# Side chain by side chain: a minibinder for an SH3 domain-containing protein

The target is an SH3 domain-containing protein from Clupeocephala.

Target sequence: MNHPLHFALLLLSLGFLCQTTTNAVLMDKLAYSKICADEECSYALSMAVALDDFTAPDCRFINIRKDQMIYVYSKLTPEEGTGVFWSGSVYSERYVDQMGILGYFPSNLVKETTKFKKDTDTVAIPTADVDFYCF

Starting binder: SQELQQEYEQFMQRMEQEYQQFLQKLEQEAQQGLSPEEVRLKLMQKMAHMHVKAYKVMQKLKRKALEQQQ

Predicted starting complex, target first:
């Protein structure tokens, strides 16, 4: 099913939201390096399925419900004393323009079902402040 | 701001062009024997890719708009 108009409406609605008054917060980094499919972290590494619910404790994270499908975009390199987090967004067939906010979640709460990128073809990139900037 | 709106519109035009070029290439690959399942996976990957690029641009524009209000 071709949905170019719905995609354009999604992008237009995101631009409209930029005009609203919000407070922005730069949060502490969860990691200093990440594994991505490309140097821009703009291609998905995989699709995964949620094994259990996860409630975001702050704006760096996204809410996940059991059985939701998730695009995985990056895998943070674990830091000593911290959990292992991946980043991604919840996939929805019903609302392609609602493919959601990108954010972090514990890697042990998902199971990859389709890998788009072989592990040997991935790249390690330093994290940046924008990776942990919330609106 | 008018400058941020123009940047947004230019980005949207580039994404639309990229999407149309992708659809043309995908149709050619399907005619050359790419399976319907492979076509669907490529489309899903491209949609995810364009979504992430748009999300990053929107976050950048939101940050700029907030800085202008300070």
């Amino acid at each position: 099913m071709n949905h170019p108009l719905h995609f354009a409406l999604l992008l237009l609605s995101l631009g409209f939201l930029c005009q609203t008054t919000t407070n922005a917060v730069l949060m502490d980094k969860l990691a200093y390096s990440k594994i991505c499919a490309d140097e821009e972290c703009s291609y998905a590494l995989s699709m995964a399925v949620a094994l259990d619910d996860f409630t975001a404790p702050d704006c760096r994270f996204i809410n996940i419900r059991k059985d939701q499908m998730i695009y995985v975009y990056s895998k943070l390199t674990p830091e000593e004393g911290t959990g292992v987090f991946w980043s991604g967004s919840v996939y929805s067939e019903r609302y392609v323009d609602q493919m959601g906010i990108l954010g972090y979640f514990p890697s042990n709460l998902v199971k990859e079902t389709t890998k788009f990128k072989k592990d040997t073809d991935t790249v390690a990139i330093p994290t940046a402040d924008v990776d942990f900037y919330c609106f | 701001s008018q400058e941020l709106q123009q940047e947004y519109e230019q980005f949207m035009q580039r994404m639309e062009q990229e999407y149309q070029q992708f659809l043309q290439k995908l149709e050619q690959e399907a005619q050359q024997g790419l399976s319907p399942e492979e076509v669907r996976l490529k489309l899903m990957q491209k949609m995810a890719h364009m979504h992430v690029k748009a999300y990053k641009v929107m976050q950048k524009l939101k940050r700029k708009a907030l800085e202008q209000q300070q």

All structures and binding outcomes here are computed predictions, with no measurements behind them.

## Candidate 1

Does the Y19D+A48S variant hold onto the target as well as the starting binder?

Prediction: Yes, about as well. Binder Tyr19 only grazes the target, whereas Asp19 meets target Pro4 and hydrogen-bonds to the Leu5 backbone. Binder Ser48 keeps alanine's contact with target Tyr71 but trades a backbone hydrogen bond to Tyr73 for packing. The starting binder remains the parent.

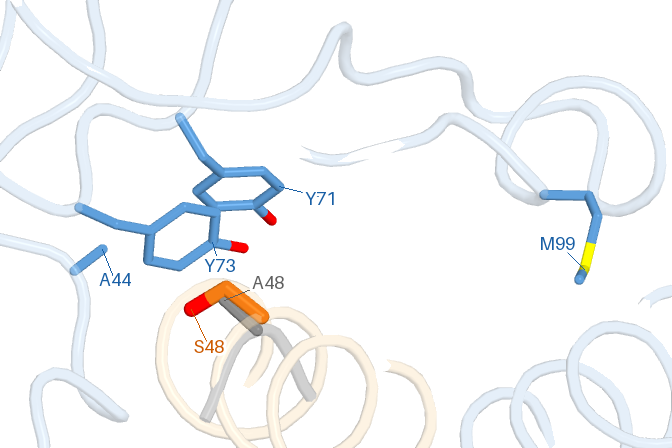
A48S beside target Tyr71 and Tyr73, with the old side chain gray, the new one orange and target residues blue. In every panel, a dashed line is a polar contact in that particular model; the text counts only contacts that most of the models share.

## Candidate 2

Is binding gained or reduced with Y8E+L43R+Y55L?

Prediction: Reduced. In the parent, Tyr8 touches target Leu11 and Gly15, Tyr55 rests on target Ile101 and Leu102, and Leu43 has no steady partner. Losing two aromatic rings may cost packing, but the candidate cannot be placed reliably.

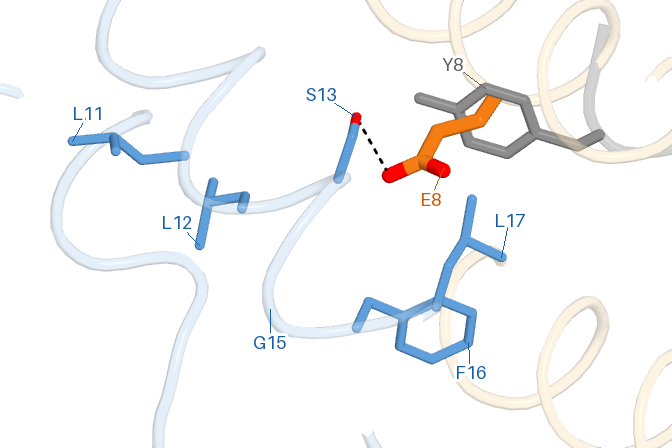
Y8E near target Leu11 and Gly15.

## Candidate 3

Does H49L+M50Y leave binding unchanged?

Prediction: No, binding goes down. The parent's His49 hydrogen-bonds to the target's Ser42 backbone, while its Met50 lies against target Phe7. Leucine's side chain cannot make that bond, a possible cause, though the new arrangement is uncertain.

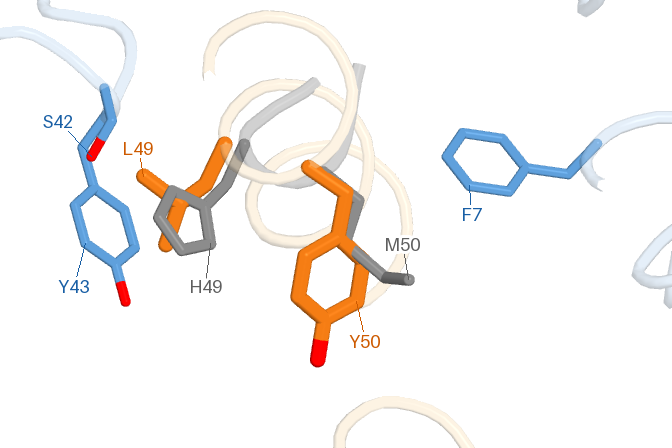
H49L+M50Y overlaid on the parent's pose, near target Phe7, Ser42 and Tyr43.

## Candidate 4

Does the A54P+Q59K variant grip as well as the parent?

Prediction: Yes, and far better. Binder Pro54 meets target Met99, where alanine had no steady contact. Binder Lys59 keeps glutamine's packing against target Phe135 and adds hydrogen bonds to the Val130 and Tyr133 backbones, whose carbonyls suit its amino group. Proline can bend a helix and may explain the binder's shifted position, but neither mutation is tested alone. This becomes the parent.

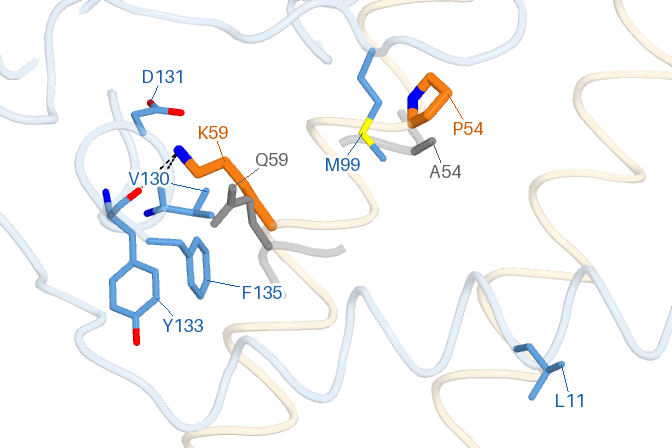
A54P+Q59K with target Met99, Val130, Tyr133 and Phe135.

## Candidate 5

Does M47I+V52Q+Y55I strengthen or weaken binding?

Prediction: It weakens it. The binder shifts, and its previously unengaged position 47 reaches target Tyr71, Tyr91 and Tyr95. However, binder Gln52 loses valine's contacts with target Tyr73 and Leu102. Binder Ile55 touches those two but gives up target Met99, Gly100 and Ile101. The new packing apparently cannot replace the old.

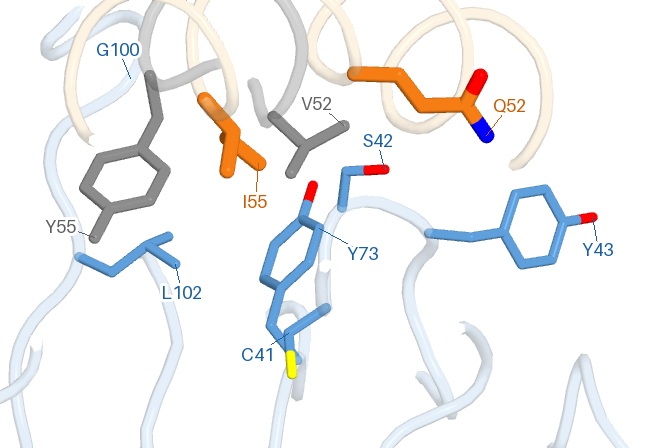
V52Q+Y55I near target Ser42, Tyr73 and Leu102, with the parent overlaid on the new pose.

## Candidate 6

Is binding the same after M44L+H49S+H51E?

Prediction: No, it falls sharply. Binder Ser49 loses histidine's hydrogen bonds to target Ser42, and binder Glu51 loses those to target Tyr95, Gln98 and Gly100. Serine may be too short, and glutamate's charged side chain cannot donate hydrogen bonds. Binder Leu44 exchanges packing against target Phe116 for a backbone bond to Tyr71.

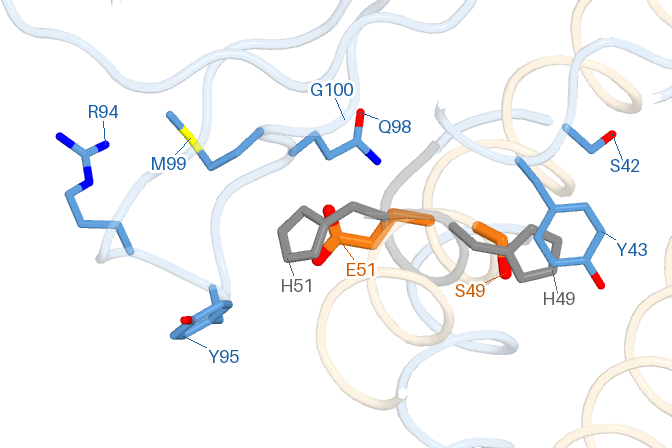
H49S+H51E near target Ser42, Tyr43, Tyr95 and Gln98.

## Candidate 7

With H51G+Y55H, does the binder hold on as well as before?

Prediction: No, far less well. Binder Gly51, lacking a side chain, only brushes target Met99 and Gly100, and histidine's hydrogen bonds disappear. Binder His55 keeps target Gly100 and Leu102 but loses Met99 and Ile101. The binder shifts, plausibly because both mutations loosen its hold on one stretch.

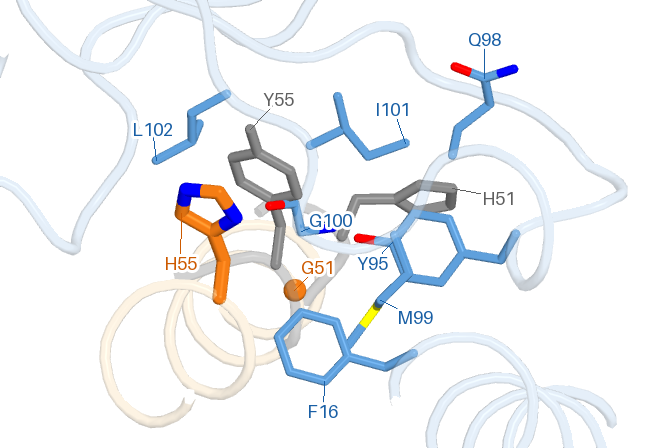
H51G+Y55H beside target Tyr95 and Gln98 through Leu102.

## Candidate 8

Is binding gained or lost with K46S+K53D+Y55E?

Prediction: Much is lost. The parent's Lys46 hydrogen-bonds to target Tyr43, and its Lys53 forms a salt bridge with target Glu40. No dependable structure emerges, but aspartate could repel Glu40, and binder Glu55 would bring charge to a largely nonpolar patch.

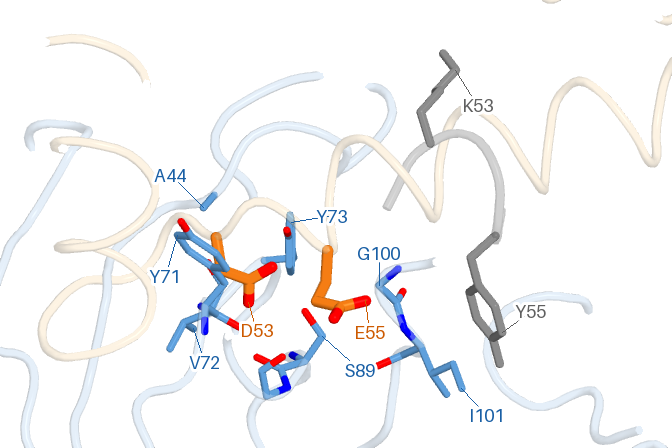
K53D+Y55E overlaid on the parent's pose, with target Tyr71, Tyr73, Gly100 and Ile101.

## Candidate 9

Does K60Q+L61F leave binding unchanged?

Prediction: Yes, essentially unchanged. Before and after, binder positions 60 and 61 only skim target Val130 and Leu17, respectively, which probably explains their tolerance. The parent stays.

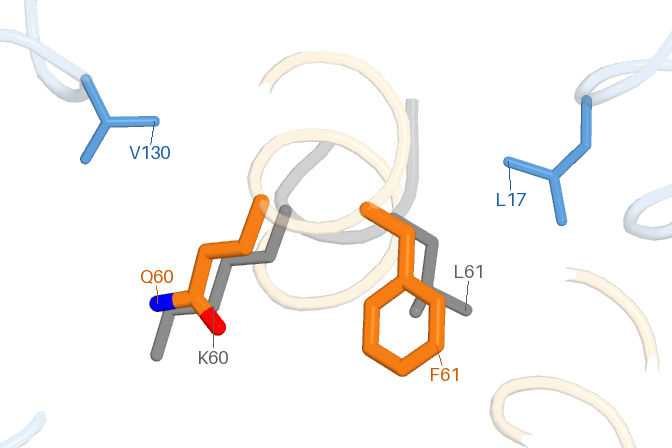
K60Q+L61F near target Leu17 and Val130.

## Candidate 10

Does the Q5L+Y55H variant keep the parent's grip?

Prediction: No, it holds on much less well. Binder Leu5 keeps target Leu17 and swaps Leu14 for Ser13. Binder His55 gains a hydrogen bond to the target's Gly100 backbone but again loses Met99 and Ile101, suggesting that tyrosine's broader coverage matters more.

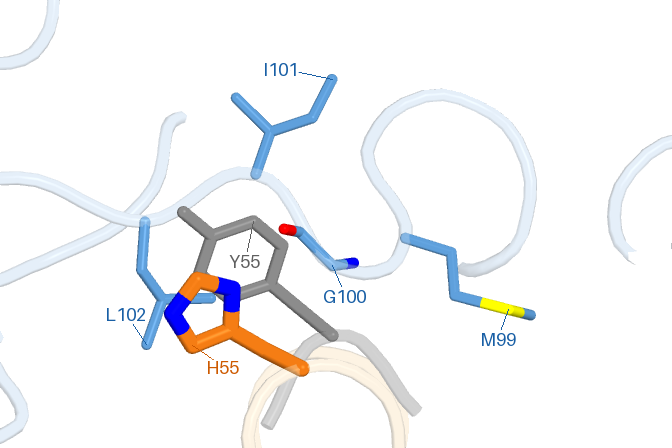
Y55H against target Met99, Gly100, Ile101 and Leu102.

## Candidate 11

Is binding gained or reduced with M15Q+A48G?

Prediction: Gained. Binder position 15 has no lasting target contact either way. Binder Gly48 gives up alanine's packing against target Tyr71 and Tyr73 but keeps the backbone hydrogen bond to Tyr73. Glycine may ease a tight fit, though the contacts do not explain the gain. Both mutations carry forward.

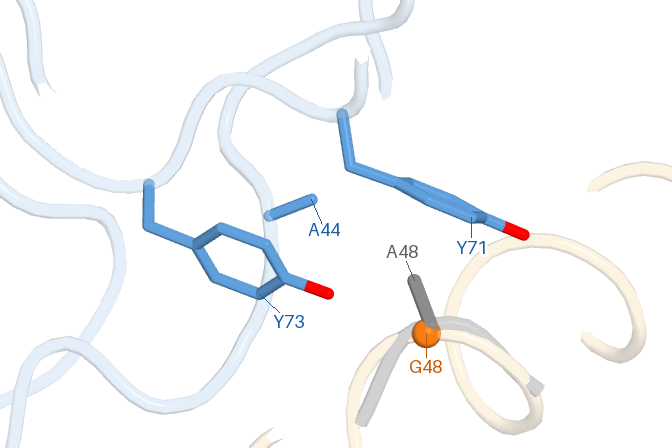
A48G beside target Ala44, Tyr71 and Tyr73.

## Candidate 12

Does binding stay the same with Y8F+L41F?

Prediction: No, it goes down. Binder Phe8 settles against target Ser13, where tyrosine only grazed Met99, and binder Phe41 adds target Thr114 to an existing Phe116 contact. Meanwhile, binder Met44 and Gln45 lose contacts with target Tyr71, Tyr43 and Ala44, perhaps displaced by the bulkier ring nearby.

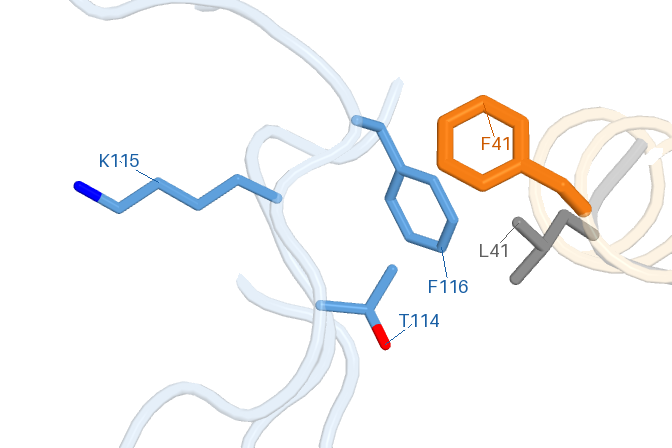
L41F near target Thr114 and Phe116, with the parent overlaid on the new pose.

## Candidate 13

Does the K46V+G48Q+Y55H variant still hold on as well?

Prediction: No, far less well. Its placement is unresolved, leaving several suspects. Binder Val46 cannot reproduce lysine's hydrogen bond to target Tyr43, binder Gln48 adds bulk beside target Tyr73, and binder His55 offers less surface than tyrosine.

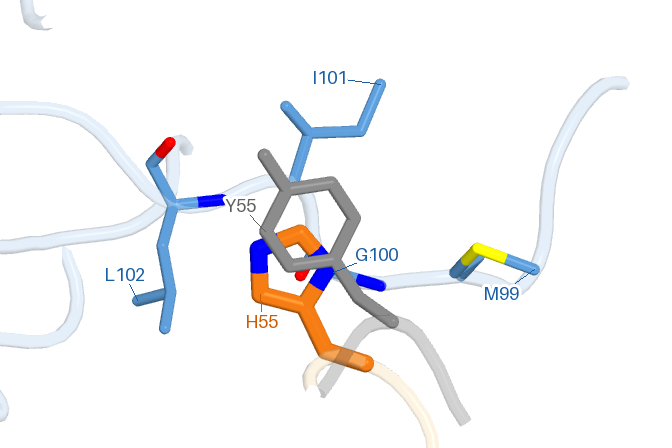
Y55H overlaid on the parent's pose, beside target Met99 through Leu102.

## Candidate 14

Does P54F+R63Y raise or lower binding?

Prediction: It lowers it greatly. Binder Phe54 loses proline's contact with target Met99, while binder Tyr63 lies against target Tyr133 as arginine did. The binder shifts and loses its salt bridge to target Glu40, consistent with proline helping to position the helix.

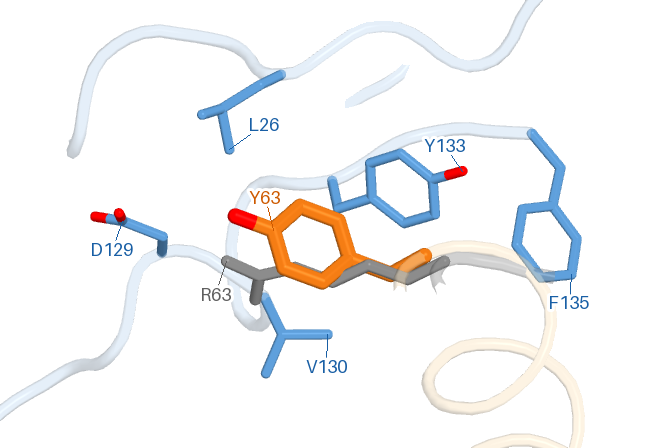
R63Y near target Tyr133 and Phe135.

## Candidate 15

Does Q45V+G48W+K56Y leave binding as it is?

Prediction: No, it drops steeply. The parent's Gln45 and Lys56 hydrogen-bond to the target backbone at Ala44 and Glu40. Both bonds may be lost, and tryptophan probably crowds target Tyr73, but there is no trustworthy arrangement to confirm this.

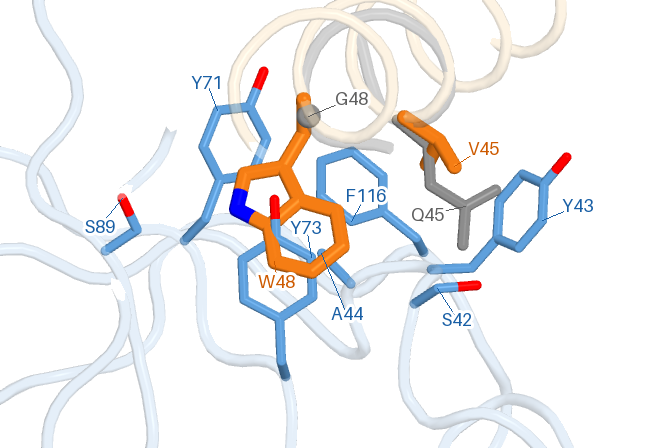
Q45V+G48W overlaid on the parent's pose, near target Tyr43, Ala44, Tyr73 and Phe116.

## Candidate 16

Does the M44L+Q45E+K59R variant hold on as well as the parent?

Prediction: Yes, and even better. As the binder shifts, its Leu44 keeps methionine's contacts with target Met47, Tyr71 and Phe116 and adds Tyr91, a nonpolar setting suited to leucine. Binder Glu45 keeps its packing but loses the bond to target Ala44, and binder Arg59 preserves lysine's contacts. No single mutation can take the credit, and M44L also appears in the much weaker candidate 6. All three are kept.

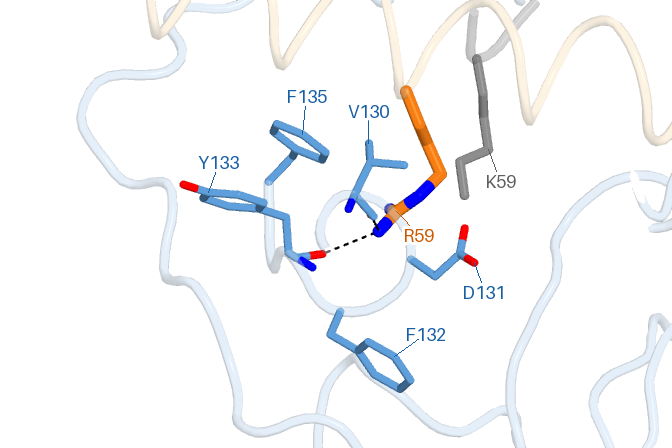
K59R with target Val130, Tyr133 and Phe135.

## What this target wants

Candidate 16 is the best overall, predicted to bind far better than the start. It carries M15Q+M44L+Q45E+A48G+A54P+Q59R.

Final binder: SQELQQEYEQFMQRQEQEYQQFLQKLEQEAQQGLSPEEVRLKLLEKMGHMHVKPYKVMRKLKRKALEQQQ

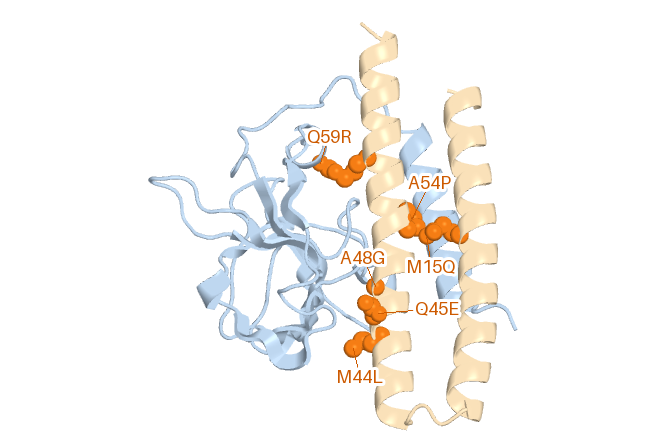
The final complex, with the target pale blue, the binder pale orange and side chains that differ from the start as orange spheres.

The predictions favor an interface carried mainly by the binder's second helix, though grouped mutations make each preference an inference. For packing, they favor a nonpolar residue at binder position 44 against target Tyr71 and Phe116, valine at 52 against target Tyr73 and Leu102, proline at 54, and tyrosine at 55 across target Gly100 to Leu102. Binder position 48 does best small, with its backbone bonding to target Tyr73.

For polar contacts, they favor keeping the binder's histidines at 49 and 51, its lysines at 46 and 53 facing target Tyr43 and Glu40, and a long, positive side chain at 59 to reach the target backbone at Val130 and Tyr133. Binder positions 60 and 61 appear tolerant.

Weaker predicted binding accompanies bulk at binder position 48, phenylalanine at 54, an acid facing target Glu40, and every tested replacement of binder Tyr55. Extra packing at the edges seems a poor trade when it disturbs these central contacts.